A tyrosine stands on a loop beside a row of strands, marking the site studied here on a DUF4097 domain-containing protein from Streptococcus suis. The binder is a nanobody. Every structure and binding outcome below is computed, and none is measured.

Target sequence: MTIQDFQLFVENGDMLIENSHISLIRLLHINGEVAINQSTLTSPADITDTTRSILTVEDGDFKAENLKLEGKHGISNYDGSIDISLHPKTKTDIHIDASQNNLGIDLPTYSNPQATNYLYISTLDGELNIQ

Starting nanobody: EVQLVESGGGVVQPGGSLRLSCAASGFFIIFYMMSWVRQAPGKGPEWVSAILPSGDKTYYADSVKGRFTISRDNSKNTLYLQMNSLRPEDTALYYCAKDFFRGHEFYFEISSQGTLVTVSS

This is the structural model for those sequences.
Amino acid sequence: MTIQDFQLFVENGDMLIENSHISLIRLLHINGEVAINQSTLTSPADITDTTRSILTVEDGDFKAENLKLEGKHGISNYDGSIDISLHPKTKTDIHIDASQNNLGIDLPTYSNPQATNYLYISTLDGELNIQ
Amino acid sequence: EVQLVESGGGVVQPGGSLRLSCAASGFFIIFYMMSWVRQAPGKGPEWVSAILPSGDKTYYADSVKGRFTISRDNSKNTLYLQMNSLRPEDTALYYCAKDFFRGHEFYFEISSQGTLVTVSS
Repeated sequence: MTIQDFQLFVENGDMLIENSHISLIRLLHINGEVAINQSTLTSPADITDTTRSILTVEDGDFKAENLKLEGKHGISNYDGSIDISLHPKTKTDIHIDASQNNLGIDLPTYSNPQATNYLYISTLDGELNIQ
Repeated sequence: EVQLVESGGGVVQPGGSLRLSCAASGFFIIFYMMSWVRQAPGKGPEWVSAILPSGDKTYYADSVKGRFTISRDNSKNTLYLQMNSLRPEDTALYYCAKDFFRGHEFYFEISSQGTLVTVSS
């Protein structure tokens, strides 16, 4: 299923996205779990546009399995954990910046500062795992 | 085009009050934690306050707790800082920031002009 320009605000509950292709997601989820599995997120390649894809969970865990990323994306969690496994193809061309408790952490060895795709990922109070 | 424009600064006597505003354009603040940061003359940046995207939780530096109140109006894409009981040590250039908390690593460079607050008799 393909969705363009997906903007969603969810106050309470769990969210599951599977087998989906989403161009330009902007999500604010206040309380609950978010899972995105077997899915592709794309965004316009614009180095000055901070309106690109962003997924935010204030209180709850964020999980993703086999996640493909094209373009620039941000994933943030303020109280909870983030556990992401990237699709092998994404690992060949991705630059990752990551922060846990507002401190930089060791990045996956496949992260490449010259990559065309970009992921900023952070949690304030929780564990951050990227595979 | 992303912009943050601060306003509301000025010269005030000790014990006075000011209300700062930060108007955002080019992005929607509802998706981001927002912060106030200040820089006194000859000093490095100092984180002042932060507020969650929903506004449900606020955070303050110990030096301003009980005197400053951060708020946001997501429908107006605007962040606020109410400053009460001002002291000479609050004299600084104040600016707002996206995705910053407590002045830690990874916050974006503050590229706005800021708004100057001067507390003197």

Numbering runs sequentially along each chain, without an antibody scheme. Substitutions are always in the binder and are made on the baseline, the best design so far.

## Step 1: Ser54 and Glu105

Q: Ser54 hydrogen-bonds to target Glu58 through backbone and side chain, while Glu105 has no steady partner. What's the binding outcome of S54N with E105Q?

A: A predicted reduction. The variant cannot be placed reliably, perhaps because asparagine fits against Glu58 less neatly than a small hydroxyl does.

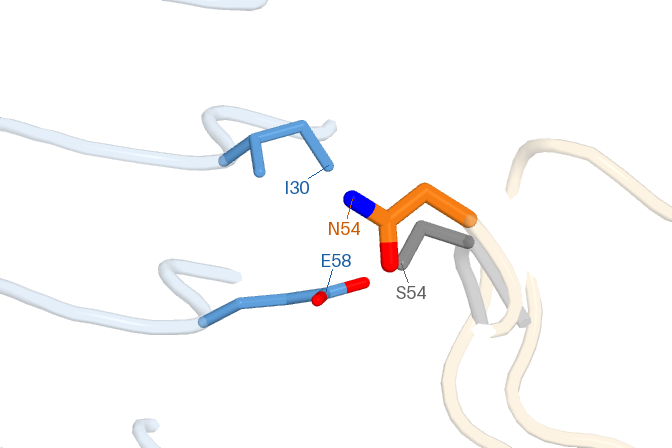
S54N near target Ile30 and Glu58, with the old side chain gray, the new one orange and target residues blue. Dashes in these pictures mark polar contacts in a single prediction; only those that persist from model to model count as bonds in the text.

## Step 2: Ser54 and Asp56

Q: Ser54 bonds to target Glu58, and Asp56 puts a like charge near it. I only have budget for variants that improve binding. Does S54W with D56V qualify?

A: It doesn't; predicted binding goes down, with no dependable pose. Losing the serine hydroxyl may outweigh any relief from repulsion.

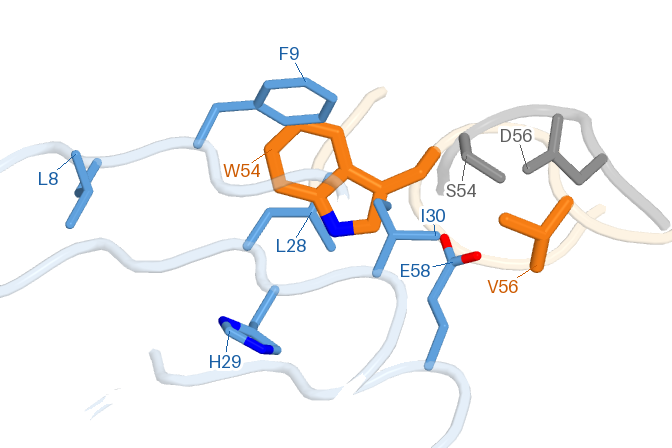
S54W and D56V overlaid on the baseline pose, near target Leu28, Ile30 and Glu58.

## Step 3: Phe28 and His104

Q: Phe28 has no steady contact, and His104 rests on target Asn102. Any binding benefit from F28D with H104Y?

A: Yes, a predicted benefit, and both carry forward. Asp28 forms a salt bridge with target Arg26 and Tyr104 meets target Ser99, though Lys98 leaves target Thr50. The charge pair plausibly helps, but neither substitution is tested alone.

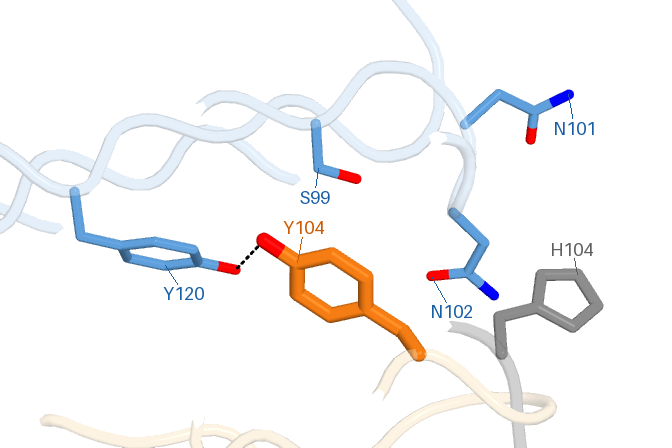
H104Y near target Ser99, Asn102 and Tyr120.

## Step 4: Leu52 and Asp99

Q: Leu52 lies against target Glu58 and Tyr78, and Asp99 pairs with target Arg52. How would L52N with D99S change the interaction?

A: It would weaken it greatly in the prediction, which finds no reliable pose. Giving up both nonpolar packing and a salt bridge is the likely cost.

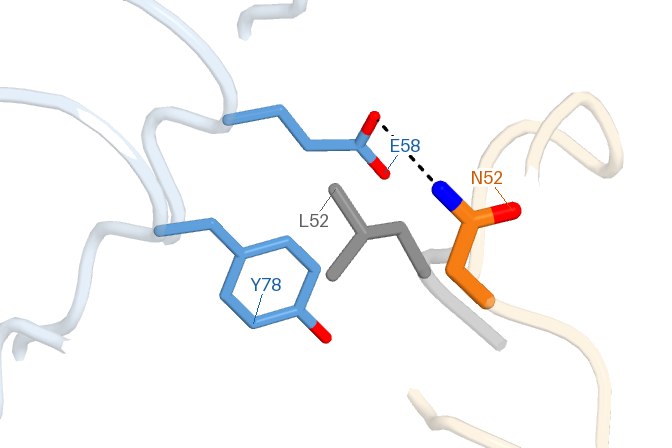
L52N beside target Glu58 and Tyr78.

## Step 5: Asp56 and Phe106

Q: Asp56 sits near target Glu58, and Phe106 currently lacks a steady contact. What's the binding outcome of D56K with F106W?

A: A predicted improvement, so both join the baseline. Lys56 forms a salt bridge with target Glu11, while Trp106 finds no lasting partner. A positive charge probably suits this acidic patch, though tryptophan may contribute indirectly.

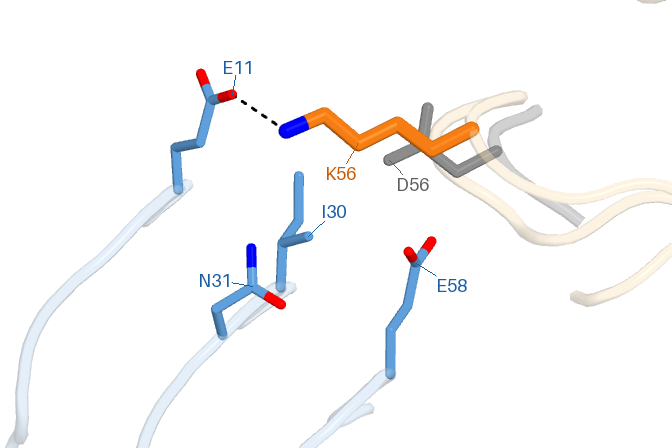
D56K near target Glu11 and Glu58.

## Step 6: Ile30 and Phe31

Q: Binder Ile30 touches target Phe9. Phe31 nestles among target Phe9, Arg26, Leu27, Leu28 and Ile54, its backbone bonding to Thr56. Does I30M with F31E qualify for a budget reserved for improvements?

A: It doesn't; predicted binding falls sharply, and placement becomes uncertain. Burying a carboxylate in this largely nonpolar patch is probably costly.

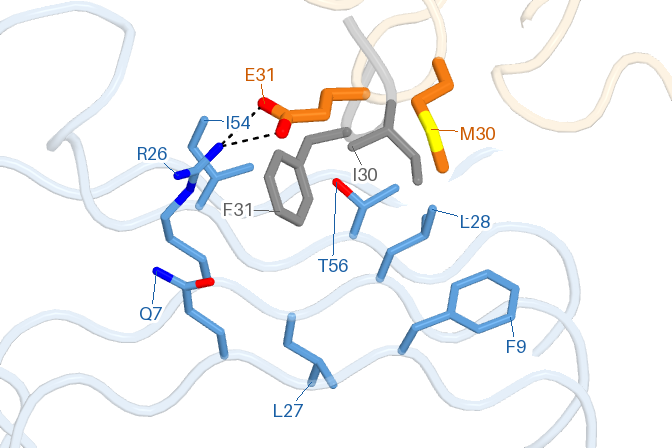
I30M and F31E near target Phe9, Arg26, Leu28 and Ile54.

## Step 7: Phe31 and Phe101

Q: Phe31 fills that patch, while Phe101 touches target Leu124 and bonds through its backbone to target Asn102. Any binding benefit from F31H with F101R?

A: None. It's a large predicted liability. His31 keeps target Arg26, Ile54 and Thr56 but loses Phe9, Leu27 and Leu28. Arg101 hydrogen-bonds to target Asn102 and Ser122, apparently too little to repay the lost hydrophobic packing.

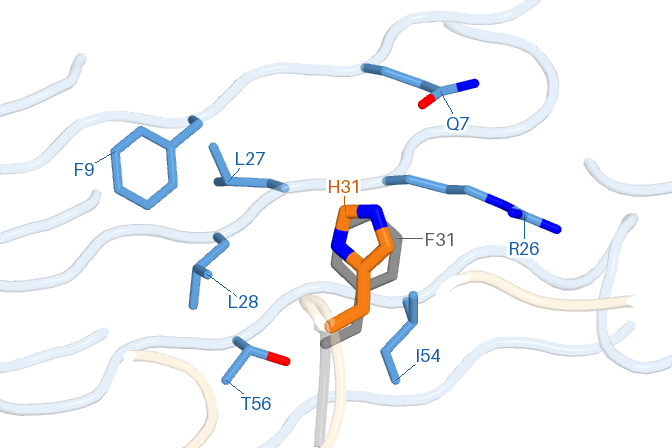
F31H among target Phe9, Arg26, Leu28 and Ile54.

## Step 8: Ile30 and Met33

Q: Binder Ile30 touches target Phe9, and Met33 lies against target Tyr78 and Leu124, with a backbone bond to the tyrosine. How would I30L with M33N change the interaction?

A: It is predicted to weaken it greatly. The binder shifts: Leu30 meets target Leu28, Asn33 bonds to Tyr78 but misses Leu124, and Phe31 loses target Phe9 and Thr56. The original side chains may help seat Phe31.

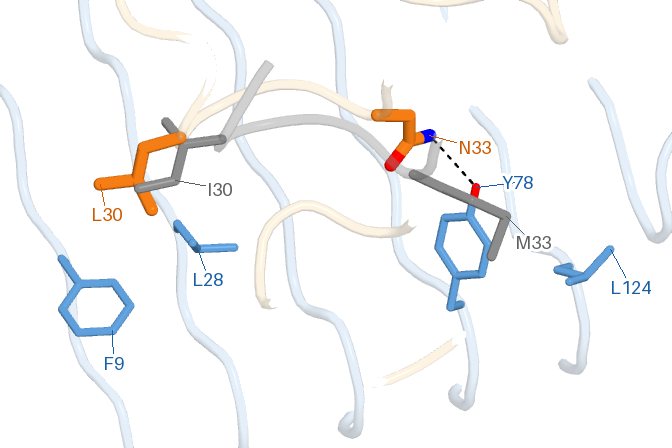
I30L and M33N near target Phe9, Leu28, Tyr78 and Leu124.

## Step 9: Asp28, Pro53 and Phe101

Q: In this baseline Asp28 only grazes target Arg26. Pro53 contacts target Leu28, Glu58 and Tyr78, and Phe101 meets target Asn102 and Leu124. What's the binding outcome of D28P, P53G and F101S?

A: A large predicted reduction. Gly53 offers just a backbone bond to Glu58, while Pro28 and Ser101 hardly reach the target. The pose moves and Phe31 loses part of its seat, plausibly because supporting packing is gone.

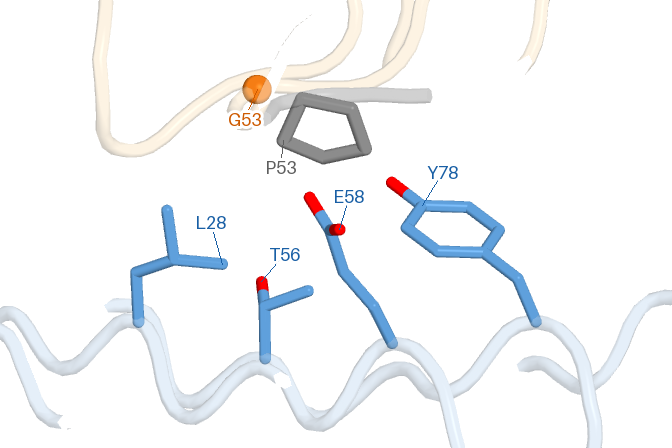
P53G near target Leu28, Glu58 and Tyr78.

## Step 10: Phe27, Phe100 and Tyr104

Q: None of these binder residues now holds a steady contact. If I can only fund improvements, do F27L, F100T and Y104H together qualify?

A: They qualify; predicted binding goes up, and all three carry forward. Binder Leu27 reaches target Thr51, and His104 lies against target Gln100 and Asn102, bonding to the glutamine's backbone. Thr100 stays unengaged. Asp99 gains a bond to target Ser122, although Phe101 and Arg102 lose backbone bonds to Asn102. The gain may be spread across several contacts.

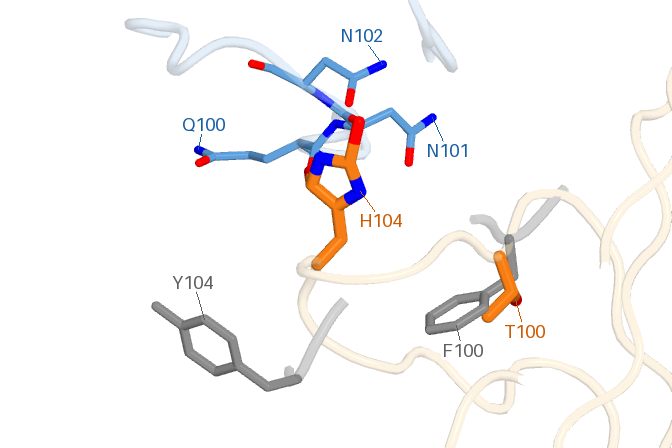
Y104H and F100T near target Gln100 and Asn102, with the earlier binder overlaid on the variant's pose.

## Step 11: Leu52 and Tyr59

Q: Leu52 contacts target Glu58 and Tyr78, and Tyr59 leans on target Leu124. Any binding benefit from L52F with Y59L?

A: None. It's a predicted liability. Phe52 keeps both partners and, along with Met33, reaches Leu124, which Leu59 only brushes. These contacts don't clearly explain the decline.

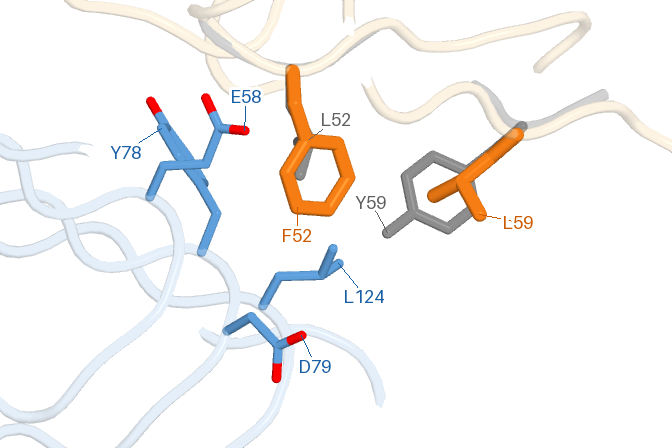
L52F and Y59L near target Glu58, Tyr78 and Leu124.

## Step 12: Gly26 and Pro53

Q: Gly26 grazes target Thr51, and Pro53 sits among target Leu28, Glu58 and Tyr78. How would G26T with P53M change the interaction?

A: It would be expected to weaken it substantially. Met53 adds target Thr56 and Thr26 holds nothing steadily, while the binder moves, losing contacts with target Thr51, Arg26 and Phe9. Proline's compact shape or glycine's flexibility may be needed.

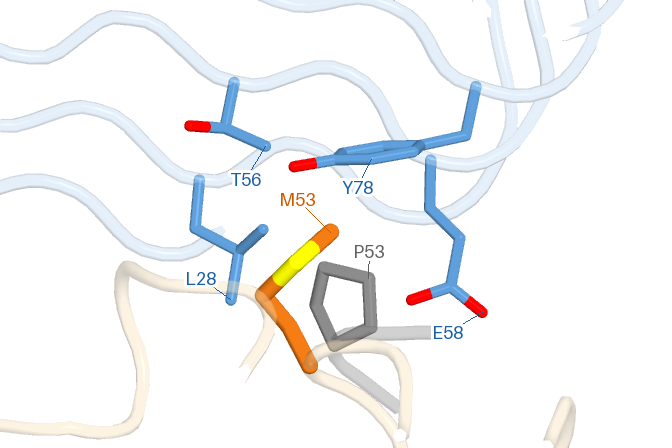
P53M near target Leu28, Thr56, Glu58 and Tyr78.

## Step 13: Asp28, Leu52 and Asp99

Q: Asp28 pairs with target Arg26, Leu52 touches target Glu58 and Tyr78, and Asp99 hydrogen-bonds to target Tyr78 and Ser122. What's the binding outcome of D28W, L52Y and D99V?

A: A steep predicted reduction, with an altered pose. Tyr52 gains a bond to target Asp79, but Trp28 merely skims Arg26 and Val99 has no steady partner. The lost aspartate interactions probably outweigh the addition.

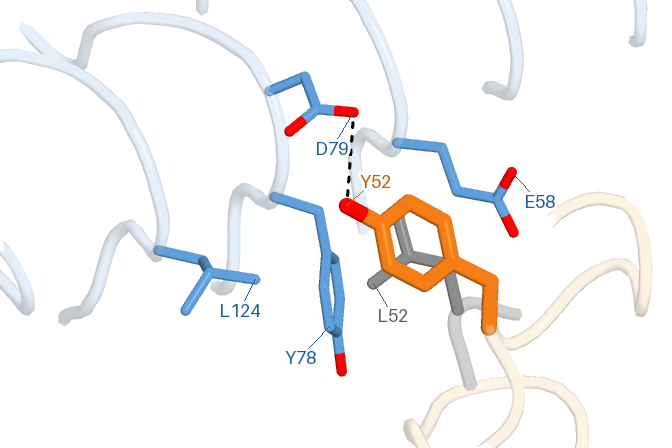
L52Y near target Glu58, Tyr78, Asp79 and Leu124.

## Step 14: Pro53 and Phe101

Q: Pro53 fits against target Leu28, Glu58 and Tyr78, and Phe101 against target Leu124. Does P53Y with F101I earn a place in an improvements-only budget?

A: It doesn't; predicted binding drops heavily, and no trustworthy pose emerges. Tyrosine may be too bulky for proline's niche.

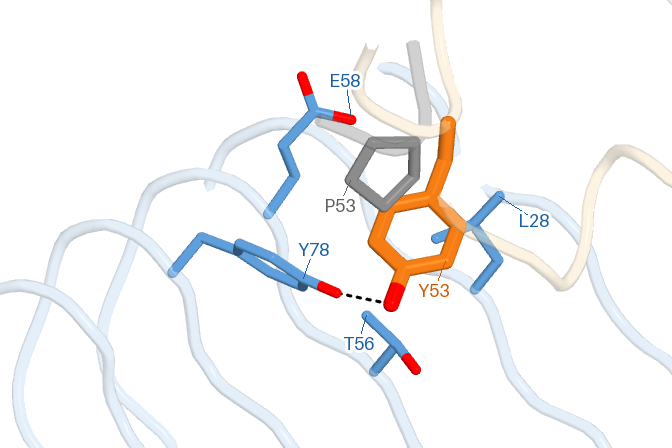
P53Y beside target Leu28, Glu58 and Tyr78.

## Step 15: Asp28, Ser54 and Phe101

Q: Asp28 pairs with target Arg26, Ser54 engages target Ile30 and Glu58, and Phe101 touches target Leu124. Any binding benefit from D28S, S54F and F101W?

A: None. They're a major predicted liability, leaving the pose unresolved. Removing both a charge partner and a bonding hydroxyl could account for it.

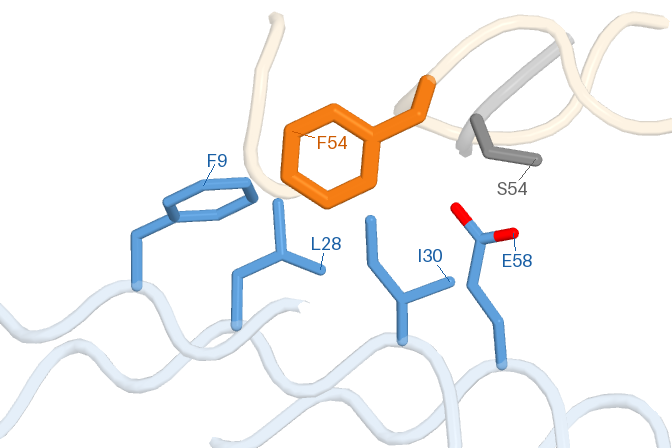
S54F near target Phe9, Leu28, Ile30 and Glu58.

## Step 16: Asp99 and His104

Q: Asp99 bonds to target Tyr78 and Ser122, and His104 engages target Gln100 and Asn102. How would D99W with H104S change the interaction?

A: It would weaken it greatly, as modelled. Trp99 finds no steady contact, and Ser104 scarcely reaches Asn102. The repositioned binder pairs Arg102 with target Asp97, which seemingly cannot replace the lost hydrogen bonds.

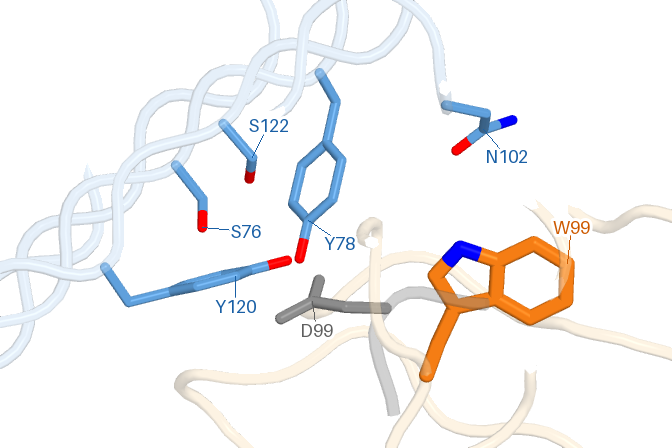
D99W near target Tyr78, Tyr120 and Ser122.

## Step 17: Phe31, Leu52 and Phe101

Q: Phe31 occupies the patch around target Phe9, Leu52 touches target Glu58 and Tyr78, and Phe101 meets target Leu124. What's the binding outcome of F31L, L52Y and F101S?

A: A large predicted reduction. The pose changes, and Leu31 retains only target Ile54 and Thr56. Tyr52 bonds to target Asp79 and Ser101 to target Asn102, but polar additions again seem a poor trade for aromatic packing.

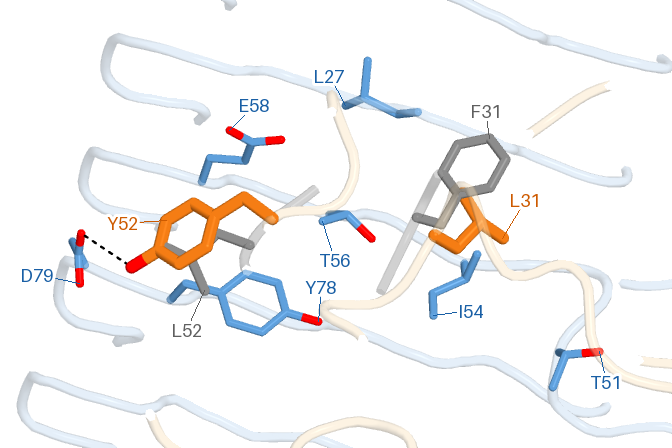
F31L and L52Y near target Ile54, Thr56, Tyr78 and Asp79.

## Step 18: Leu27 and Tyr32

Q: Binder Leu27 touches target Thr51, and Tyr32 touches target Ile54. My budget covers only improvements. Does L27F with Y32F qualify?

A: It doesn't; predicted binding is about flat, so the baseline stays. Both contacts persist, and Phe32 also reaches Thr51. These positions appear to tolerate conservative changes.

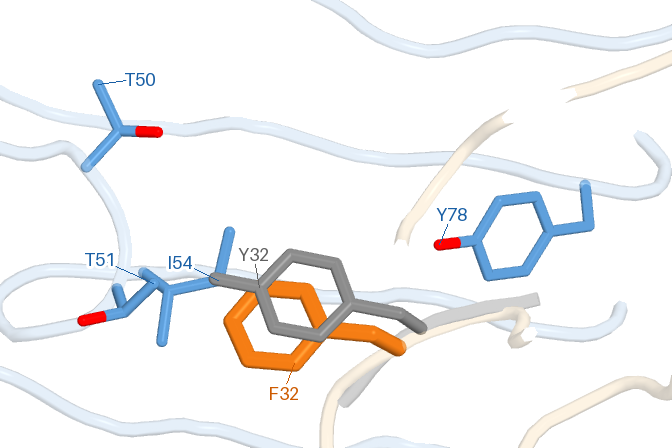
Y32F near target Thr50, Thr51 and Ile54.

## The resulting design

The best design comes from step 10 and is predicted to bind far better than the start. It carries F27L, F28D, D56K, F100T and F106W, with His104 restored.

Final sequence: EVQLVESGGGVVQPGGSLRLSCAASGLDIIFYMMSWVRQAPGKGPEWVSAILPSGKKTYYADSVKGRFTISRDNSKNTLYLQMNSLRPEDTALYYCAKDTFRGHEWYFEISSQGTLVTVSS

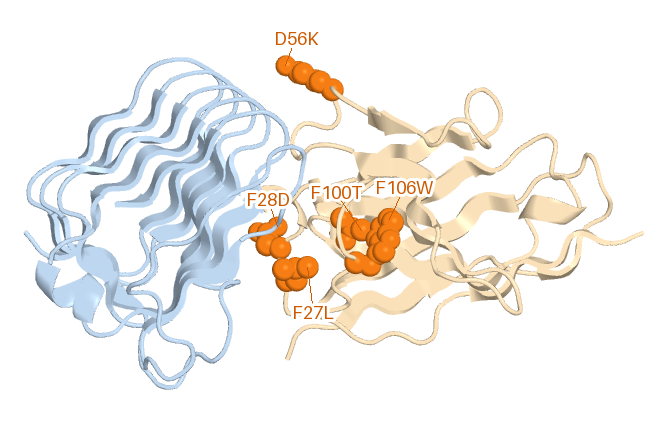
The final complex, with the target pale blue, the binder pale orange and side chains that differ from the start as orange spheres.

The modelled interface is moderately confident, and because substitutions come in groups, individual roles remain inferences. The predictions favor a hydrophobic center: aromatic Phe31 on the target's Phe9, Leu28 and Ile54, with binder Met33, Leu52 and compact Pro53 around target Tyr78, and Phe101 on target Leu124.

Around that center they favor matched polar partners: acidic Asp28 for target Arg26, basic Lys56 and Lys57 for target Glu11 and Asp79, small Ser54 for target Glu58, Asp99 for target Tyr78 and Ser122, and His104 for target Gln100. They disfavor polar or smaller residues at binder position 31, added bulk at 52 through 54, and loss of the aspartate at 99, even when new contacts appear elsewhere.